Fitting an antibody Fv to Protein yippee-like

The site on Protein yippee-like poses a mixed chemical problem. Its loops, strands and helical turns set greasy side chains among hydroxyls, charges and backbone groups. A binder has to cover the nonpolar parts while giving a partner to each polar group that it takes away from water. Every structure and every change in binding described here comes from computer modelling of the interface, not from measurement.

Target sequence: DYSWDYGRAPPCLMTRSKTFQAYLPSCHRTYSCIHCRAHLANHDELISKSFQGSQGRAYLFNSVVNVGCGPAEERVLLTGLHAVADIYCENCKTTLGWKYEHAFESSQKYKEGKYIIELAHMIKDNGWD

Starting antibody Fv: VH: QVQLVQSGAEVKKPGSSVKVSCKASGYTDDDFPISWVRQAPGQGLEYLGIIDPFIGPTNYNEKFKGRVTITADKSTSTAYMELSSLRSEDTAVYYCARLGYPDGFGEYAMDVWGQGTMVTVSS VL: DVVMTQSPLSLPVTLGQPASISCRSSQSLLTSRGIHGLYWFQQRPGQSPRRLIYKASNRASGVPDRFSGSGSGTDFTLKISRVEAEDVGVYYCMQSFQLPRTFGQGTKLEIK

The predicted pose of the binder on its target:
Amino acid sequence: DYSWDYGRAPPCLMTRSKTFQAYLPSCHRTYSCIHCRAHLANHDELISKSFQGSQGRAYLFNSVVNVGCGPAEERVLLTGLHAVADIYCENCKTTLGWKYEHAFESSQKYKEGKYIIELAHMIKDNGWD
Amino acid sequence: QVQLVQSGAEVKKPGSSVKVSCKASGYTDDDFPISWVRQAPGQGLEYLGIIDPFIGPTNYNEKFKGRVTITADKSTSTAYMELSSLRSEDTAVYYCARLGYPDGFGEYAMDVWGQGTMVTVSS
Amino acid sequence: DVVMTQSPLSLPVTLGQPASISCRSSQSLLTSRGIHGLYWFQQRPGQSPRRLIYKASNRASGVPDRFSGSGSGTDFTLKISRVEAEDVGVYYCMQSFQLPRTFGQGTKLEIK
């Protein structure tokens, strides 16, 4: 059943273009995929370092590049019911974390549209001292 | 190694306000939510609320609605809790604690606590 | 709010003997990822609380292995295999499954 009119976010289909690679400006502090060095996120887009994934610490980003999304699924997380989609590096297909599609608890809605990348899957690349 | 250092003890009269500070140190790149918990003498722990440095206060314990204000100054890595209209039952040690928003494992939930600030409300 | 209920509230124990503290929640704390949002804290006399156990069964760094947590769903237990003098204090469970976070009433552990 495809009912997402119950307040759930639509599937993450528009971010799954496999023909594009985006490069972040080299003067910005960037995070890159640990496996293939594709750029993933600008440090300036970092919202929070307070998150946890299955492989340890995870960062919440406002936006990312070179990231594909799987289908959104409802999951009960430590902060309640959410619709989330697993995300992966579009270049090498390694798993990265997840995207929040919908948060059912009103106090959690600030996460909607934001991305979690686990530290185990990224490295600091350009622009770091 | 994050440390949370709170302001010193306070003695207040009923009806006044108190503002307790909580400064994070030993930690330069991380912005964590800070929660506040209090403990009346001989009693248990009581959650007051939380502030996220990006979205502001996200949840107050309804018991304290209207009397507690939690704020933060990101530039100084300092969180504040202000309790107004003080009563004798507000006499307690007030703690700040680091809190993450874990959606998988919850490892950062109150892993670092401040030393506590004794607030005494007496006429 | 999720109500956390501890028992016993007072726990006198002979040195070297085991101790067991129960914590019950008014709703399941189990996430879809198989993890419980349940934490245990120790507060020694005159000190700030110290996290002992996170995610129901994981010891925090620096916590002696005589402390262990177990349980699932709504029922959780903190065990101390051999109580030592330094274990005197009050023990609290806390849920971090749903906002606002809530604590149990506390269990005061004393040496007989």

Binder residues carry H: for the heavy chain or L: for the light chain, and target residues have no prefix. Numbering is sequential along each chain and follows no antibody scheme. Each trial is compared with the parent, the best design up to that point.

Trial 1. Q: What does H:I55F, in CDR-H2, do? A: It brings a large predicted loss. In the parent, H:I55 rests against Y110 in a helical part of the target. The variant cannot be placed reliably, so its contacts are unknown, but the ring may be too bulky for a space that suits isoleucine. The parent stays.

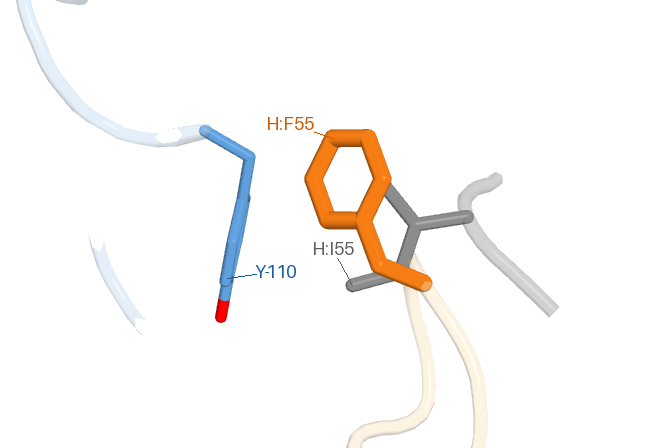
H:I55F is shown with Y110, with the old side chain gray, the new one orange and the target residue blue. The close-ups each come from a single predicted structure, whose polar contacts are dashed; the text follows the consensus of the predictions, so the two can differ.

Trial 2. Q: How does L:F97I, in CDR-L3, fare? A: Predicted affinity is much lower, and L:F97 is kept. Its ring lies against V76 on a target strand. The isoleucine variant yields no trustworthy complex. Both residues are hydrophobic, which suggests that the ring's reach or flat shape matters.

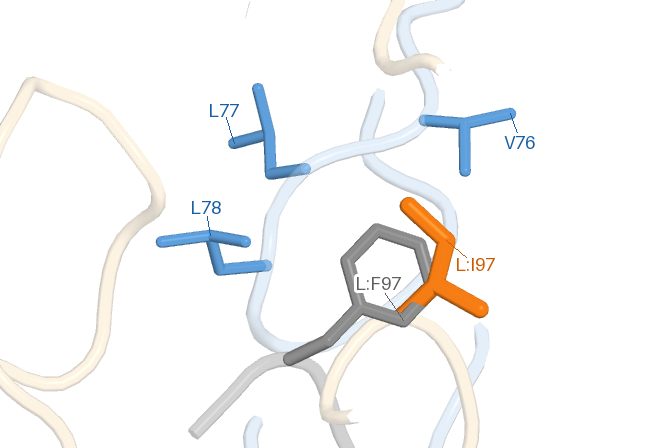
L:F97I is shown with V76, L77 and L78.

Trial 3. Q: What follows from H:P102Y, H:G106P and H:A109V together in CDR-H3? A: The result is a predicted gain, and all three enter the parent. H:P102 leans on L78, whereas H:Y102 contacts S50 and F51 and forms backbone-to-backbone hydrogen bonds with S50 and Q52. H:P106 covers L78, which the glycine only grazes, and neither residue at H:109 holds a steady contact.

Elsewhere, contacts appear with R57, S107 and Y110, while some with I47 and K49 disappear. Backbone pairing is a plausible source of the gain, since tyrosine has the amide hydrogen that proline lacks, but this trial cannot divide the credit.

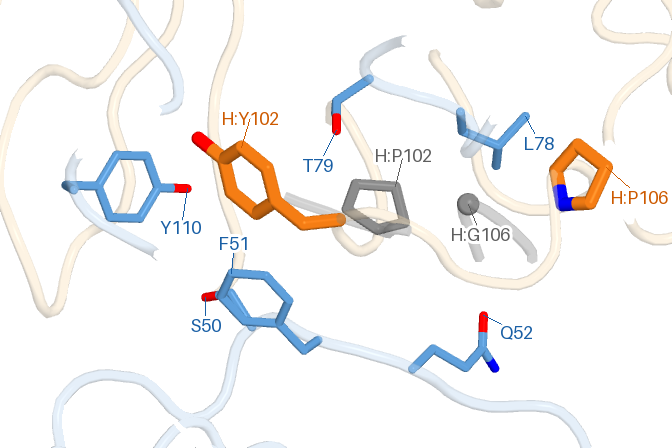
H:P102Y and H:G106P are shown with S50, F51, Q52, L78, T79 and Y110.

Trial 4. Q: What happens when H:F54V in CDR-H2 accompanies the CDR-H3 reversions H:Y102P and H:P106G? A: This variant is expected to be a much weaker binder and is set aside. In the parent, H:F54 lies over S48 and K49, H:Y102 pairs with the target backbone, and H:P106 meets L78. With three changes and no dependable new structure, no single mutation can be blamed.

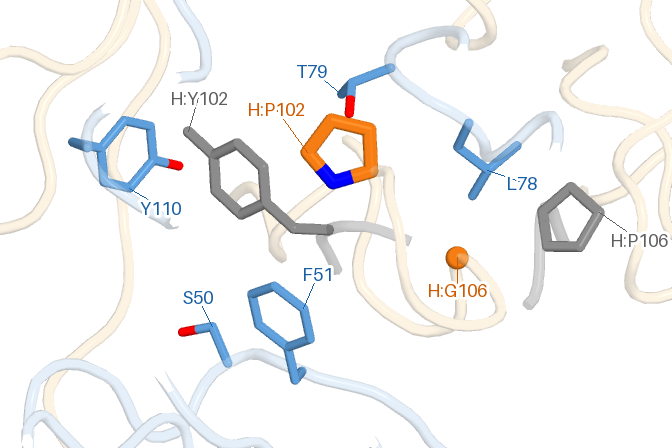
H:Y102P and H:P106G appear with S50, F51, L78, T79 and Y110.

Trial 5. Q: What is the effect of H:D103H in CDR-H3? A: Predicted affinity is lower, so the aspartate stays. H:D103 hydrogen-bonds to T79 and Y100 and forms a salt bridge with K111. Histidine touches L77 and W98 but makes none of those bonds, and neighbouring H:Y102 loses its backbone pairing. A compact carboxylate seems to suit this cluster of hydrogen-bond donors and positive charge.

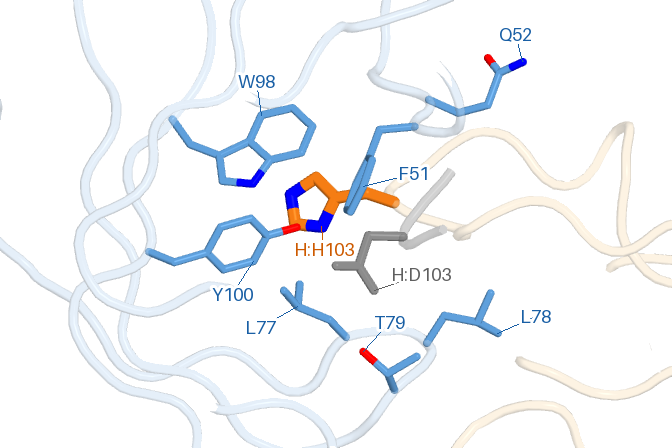
H:D103H is shown with target residues including L77, T79, W98 and Y100.

Trial 6. Q: What does H:Y102P do alone? A: It gives a large predicted loss, and the tyrosine is retained. The variant's position on the target is uncertain, but proline cannot donate a backbone hydrogen bond, so it probably disrupts the pairing with S50 and Q52. This isolates H:102 as important in the current loop, although the starting loop does accommodate proline there.

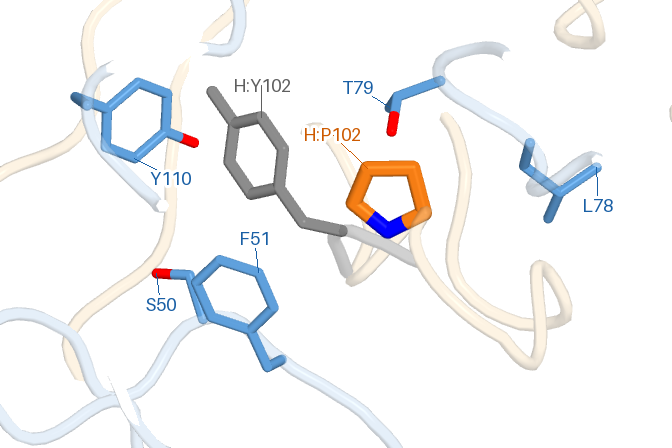
H:Y102P is shown with S50, F51, L78, T79 and Y110.

Trial 7. Q: How does L:R101W, in CDR-L3, compare with the parent? A: It is expected to be a stronger binder and becomes the parent. The arginine has no lasting contact with the target, while tryptophan lies against L78 and hydrogen-bonds to its backbone. An indole offers both a nonpolar face and an NH donor, which likely suits this loop. H:V109 also reaches L78, and H:Y102 and L:L99 reach T79, though a few contacts lapse, including the backbone bond between L:S32 and V76.

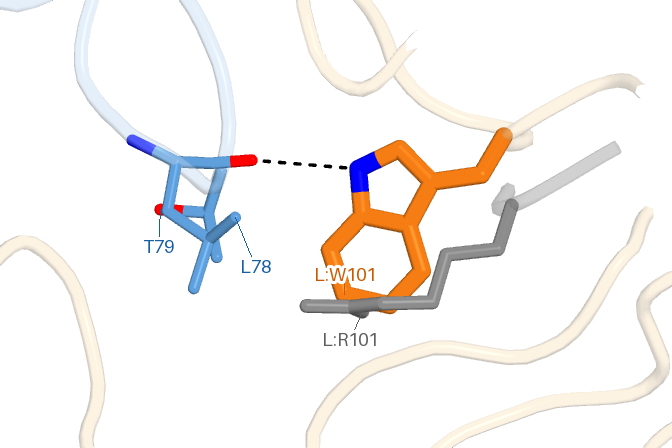
L:R101W appears with L78 and T79.

Trial 8. Q: What comes of L:T31I in CDR-L1? A: Predicted affinity is about the same, and the parent stays. Threonine and isoleucine both touch V76. Either branched side chain apparently serves, with no evident need for the hydroxyl.

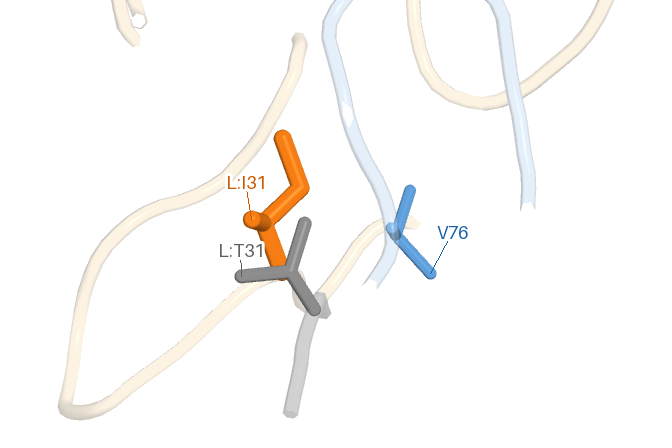
L:T31I is shown with V76.

Trial 9. Q: And L:S32A, at the next position? A: There is essentially no predicted change, so the serine remains. It only brushes E74, R75 and V76, and alanine makes no persistent contact. In this parent, the position seems to contribute little.

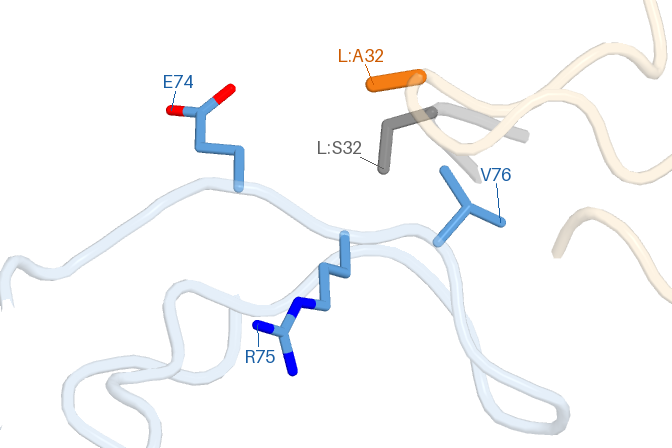
L:S32A is shown with E74, R75 and V76.

Trial 10. Q: What do H:D30Q in CDR-H1, H:D103N in CDR-H3 and L:S96L in CDR-L3 do together? A: They cause a large predicted loss, and none is kept. In the parent, H:D30 forms salt bridges with K49 and R57, H:D103 forms one with K111, and L:S96 sits at the fringe of L77 and L78. Removing two negative charges may cost attraction, and leucine may crowd the interface. The modelled complex is too uncertain to separate these possibilities.

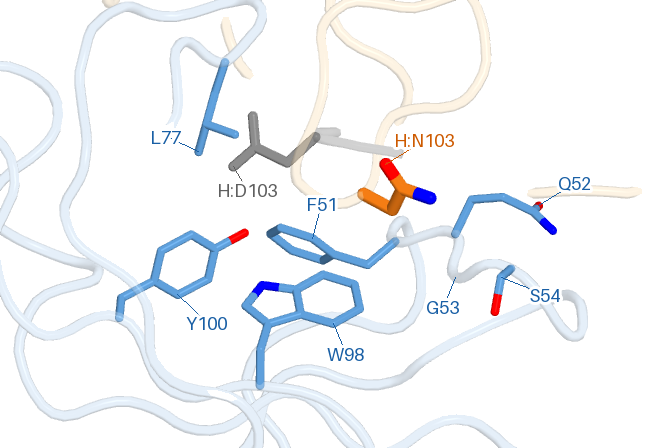
H:D103N appears with target residues including F51, Q52, L77 and Y100.

Trial 11. Q: How does H:P33I, in CDR-H1, turn out? A: Predicted affinity is lower, and the proline stays. Both residues contact S50, but with isoleucine H:Y102 loses its packing there and H:D30 loses its salt bridge to K49. New backbone hydrogen bonds from H:D31 and H:F105 evidently do not compensate. Proline may hold CDR-H1 in a shape that suits its neighbours.

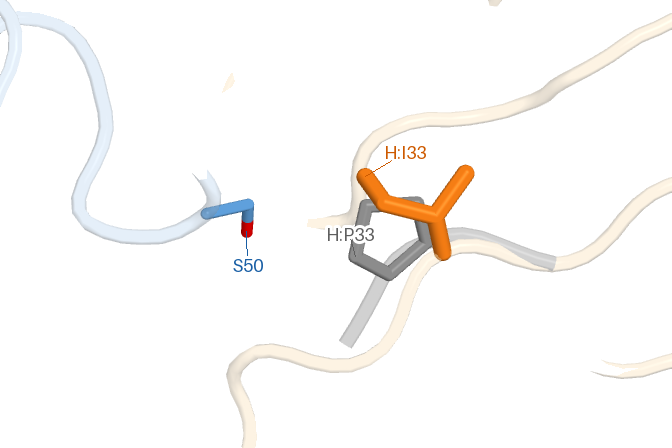
H:P33I is shown with S50.

Trial 12. Q: What does H:P53L do in CDR-H2? A: It produces a predicted loss and is dropped. H:P53 only skims S50, leucine has no steady contact, and H:D103 gains packing against Y100. These contacts do not explain the loss, though a change in loop shape is possible.

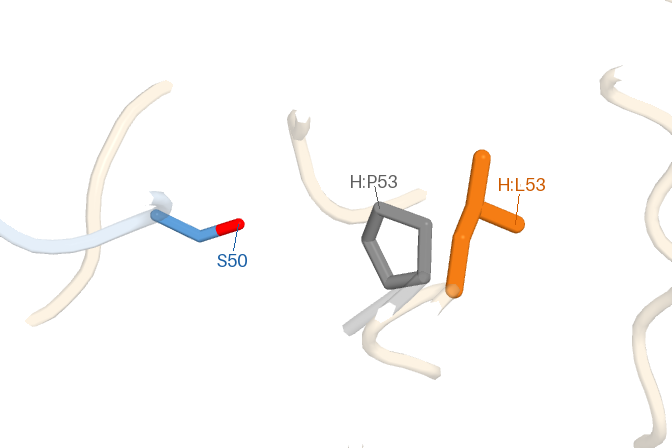
H:P53L is shown with S50.

Trial 13. Q: What is the outcome of H:Y101E in CDR-H3? A: The variant is expected to be a weaker binder, so the parent stands. H:Y101 spreads across S50, F51, Q52 and R57, whereas glutamate reaches only Q52. The backbone bond from H:Y102 to Q52 and the salt bridge from H:D30 to K49 also go. Broad aromatic coverage appears to be worth more here than a negative charge, even near R57.

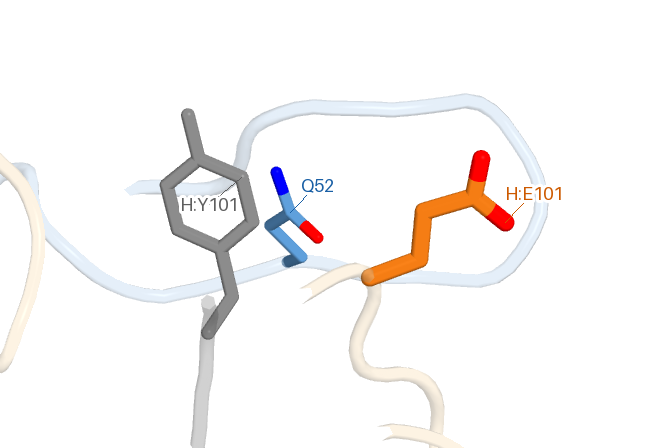
H:Y101E is shown with Q52, with the old binder laid onto the new pose.

Trial 14. Q: How does L:F97Y, in CDR-L3, fare? A: Predicted affinity is roughly unchanged, and phenylalanine is kept. Tyrosine rests on V76 as phenylalanine does. Set beside the isoleucine of trial 2, this suggests that the position favors an aromatic ring and tolerates an added hydroxyl.

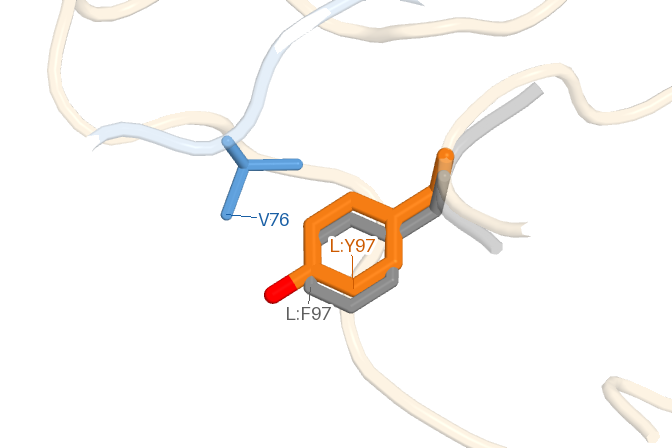
L:F97Y appears with V76.

Trial 15. Q: What happens with H:Y102F in CDR-H3? A: Predicted affinity is higher, and the mutation joins the parent. Phenylalanine keeps the backbone bonds to S50 and Q52 and the packing against S50, F51 and T79, while H:D103 gains contact with F51. The ring's own contacts do not explain the gain. One possibility is that the tyrosine hydroxyl costs something to remove from water and earns no bond in return.

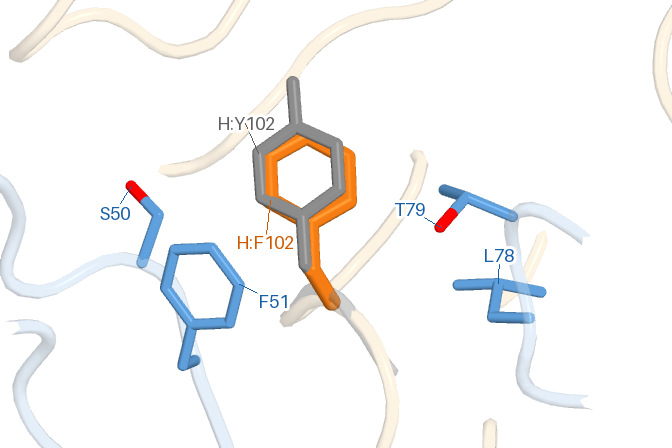
H:Y102F is shown with S50, F51, L78 and T79.

Trial 16. Q: What follows from H:D30W in CDR-H1? A: It yields a predicted gain and is carried forward. The aspartate's salt bridge with R57 disappears, and tryptophan makes no stable target contact. However, H:D31 now pairs with R57 and hydrogen-bonds through its backbone to S50. H:F105 also shifts from S54 to L77, and H:D103 leaves F51. The benefit seems indirect, perhaps arising from how the loops settle.

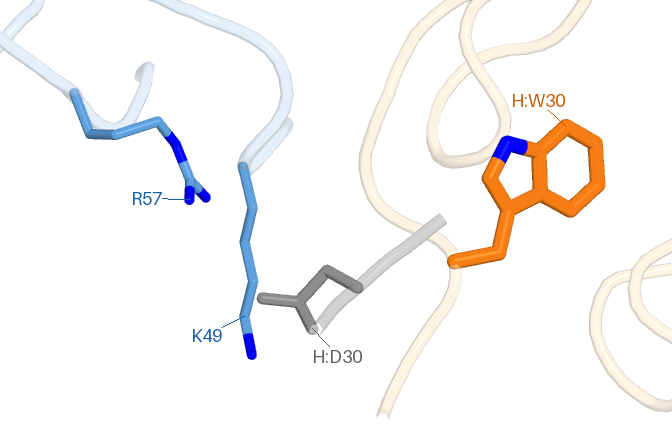
H:D30W appears with K49 and R57.

Trial 17. Q: What is the effect of H:D52T in CDR-H2? A: Predicted affinity is much lower, and the aspartate stays. H:D52 hydrogen-bonds to S48 and S50, while threonine holds neither. H:F102 also loses its packing against S50, and H:F105 comes away from L77 and L78. The carboxylate probably bridges the serines in a way that threonine's single hydroxyl cannot.

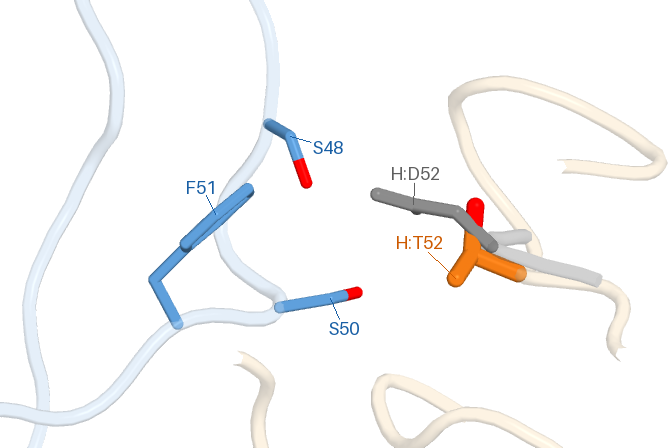
H:D52T is shown with S48, S50 and F51.

The best design overall is the one from trial 16. It differs from the start by H:D30W, H:P102F, H:G106P, H:A109V and L:R101W. Its interface is modelled with confidence, and it is expected to be a much stronger binder than the start.

Final sequence: VH: QVQLVQSGAEVKKPGSSVKVSCKASGYTDWDFPISWVRQAPGQGLEYLGIIDPFIGPTNYNEKFKGRVTITADKSTSTAYMELSSLRSEDTAVYYCARLGYFDGFPEYVMDVWGQGTMVTVSS VL: DVVMTQSPLSLPVTLGQPASISCRSSQSLLTSRGIHGLYWFQQRPGQSPRRLIYKASNRASGVPDRFSGSGSGTDFTLKISRVEAEDVGVYYCMQSFQLPWTFGQGTKLEIK

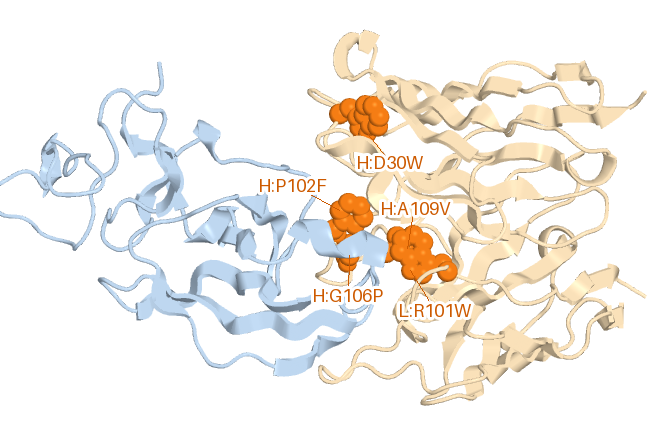
The whole final complex is shown with the target pale blue, the binder pale orange and the side chains that differ from the start as orange spheres.

What does this target want from a binder? Along the loop from S48 to Q52, the predictions favor aspartate at H:52 to bond the serines, tyrosine at H:101 for broad coverage, and an aromatic residue at H:102 whose backbone can pair with the target's, preferably phenylalanine. Beside it, aspartate at H:103 serves T79, Y100 and K111. Along the hydrophobic stretch from V76 to L78, they favor phenylalanine or tyrosine at L:97 and tryptophan at L:101. Against Y110, they prefer isoleucine at H:55 to a bulkier ring.

The predictions argue against proline at H:102, glutamate at H:101 and isoleucine at L:97, and against the tested replacements for the aspartates at H:52 and H:103 and the prolines at H:33 and H:53. L:31 and L:32 tolerate the modest changes tried. Not every salt bridge needs preserving, since tryptophan is favored over aspartate at H:30, with H:D31 taking over the pairing with R57.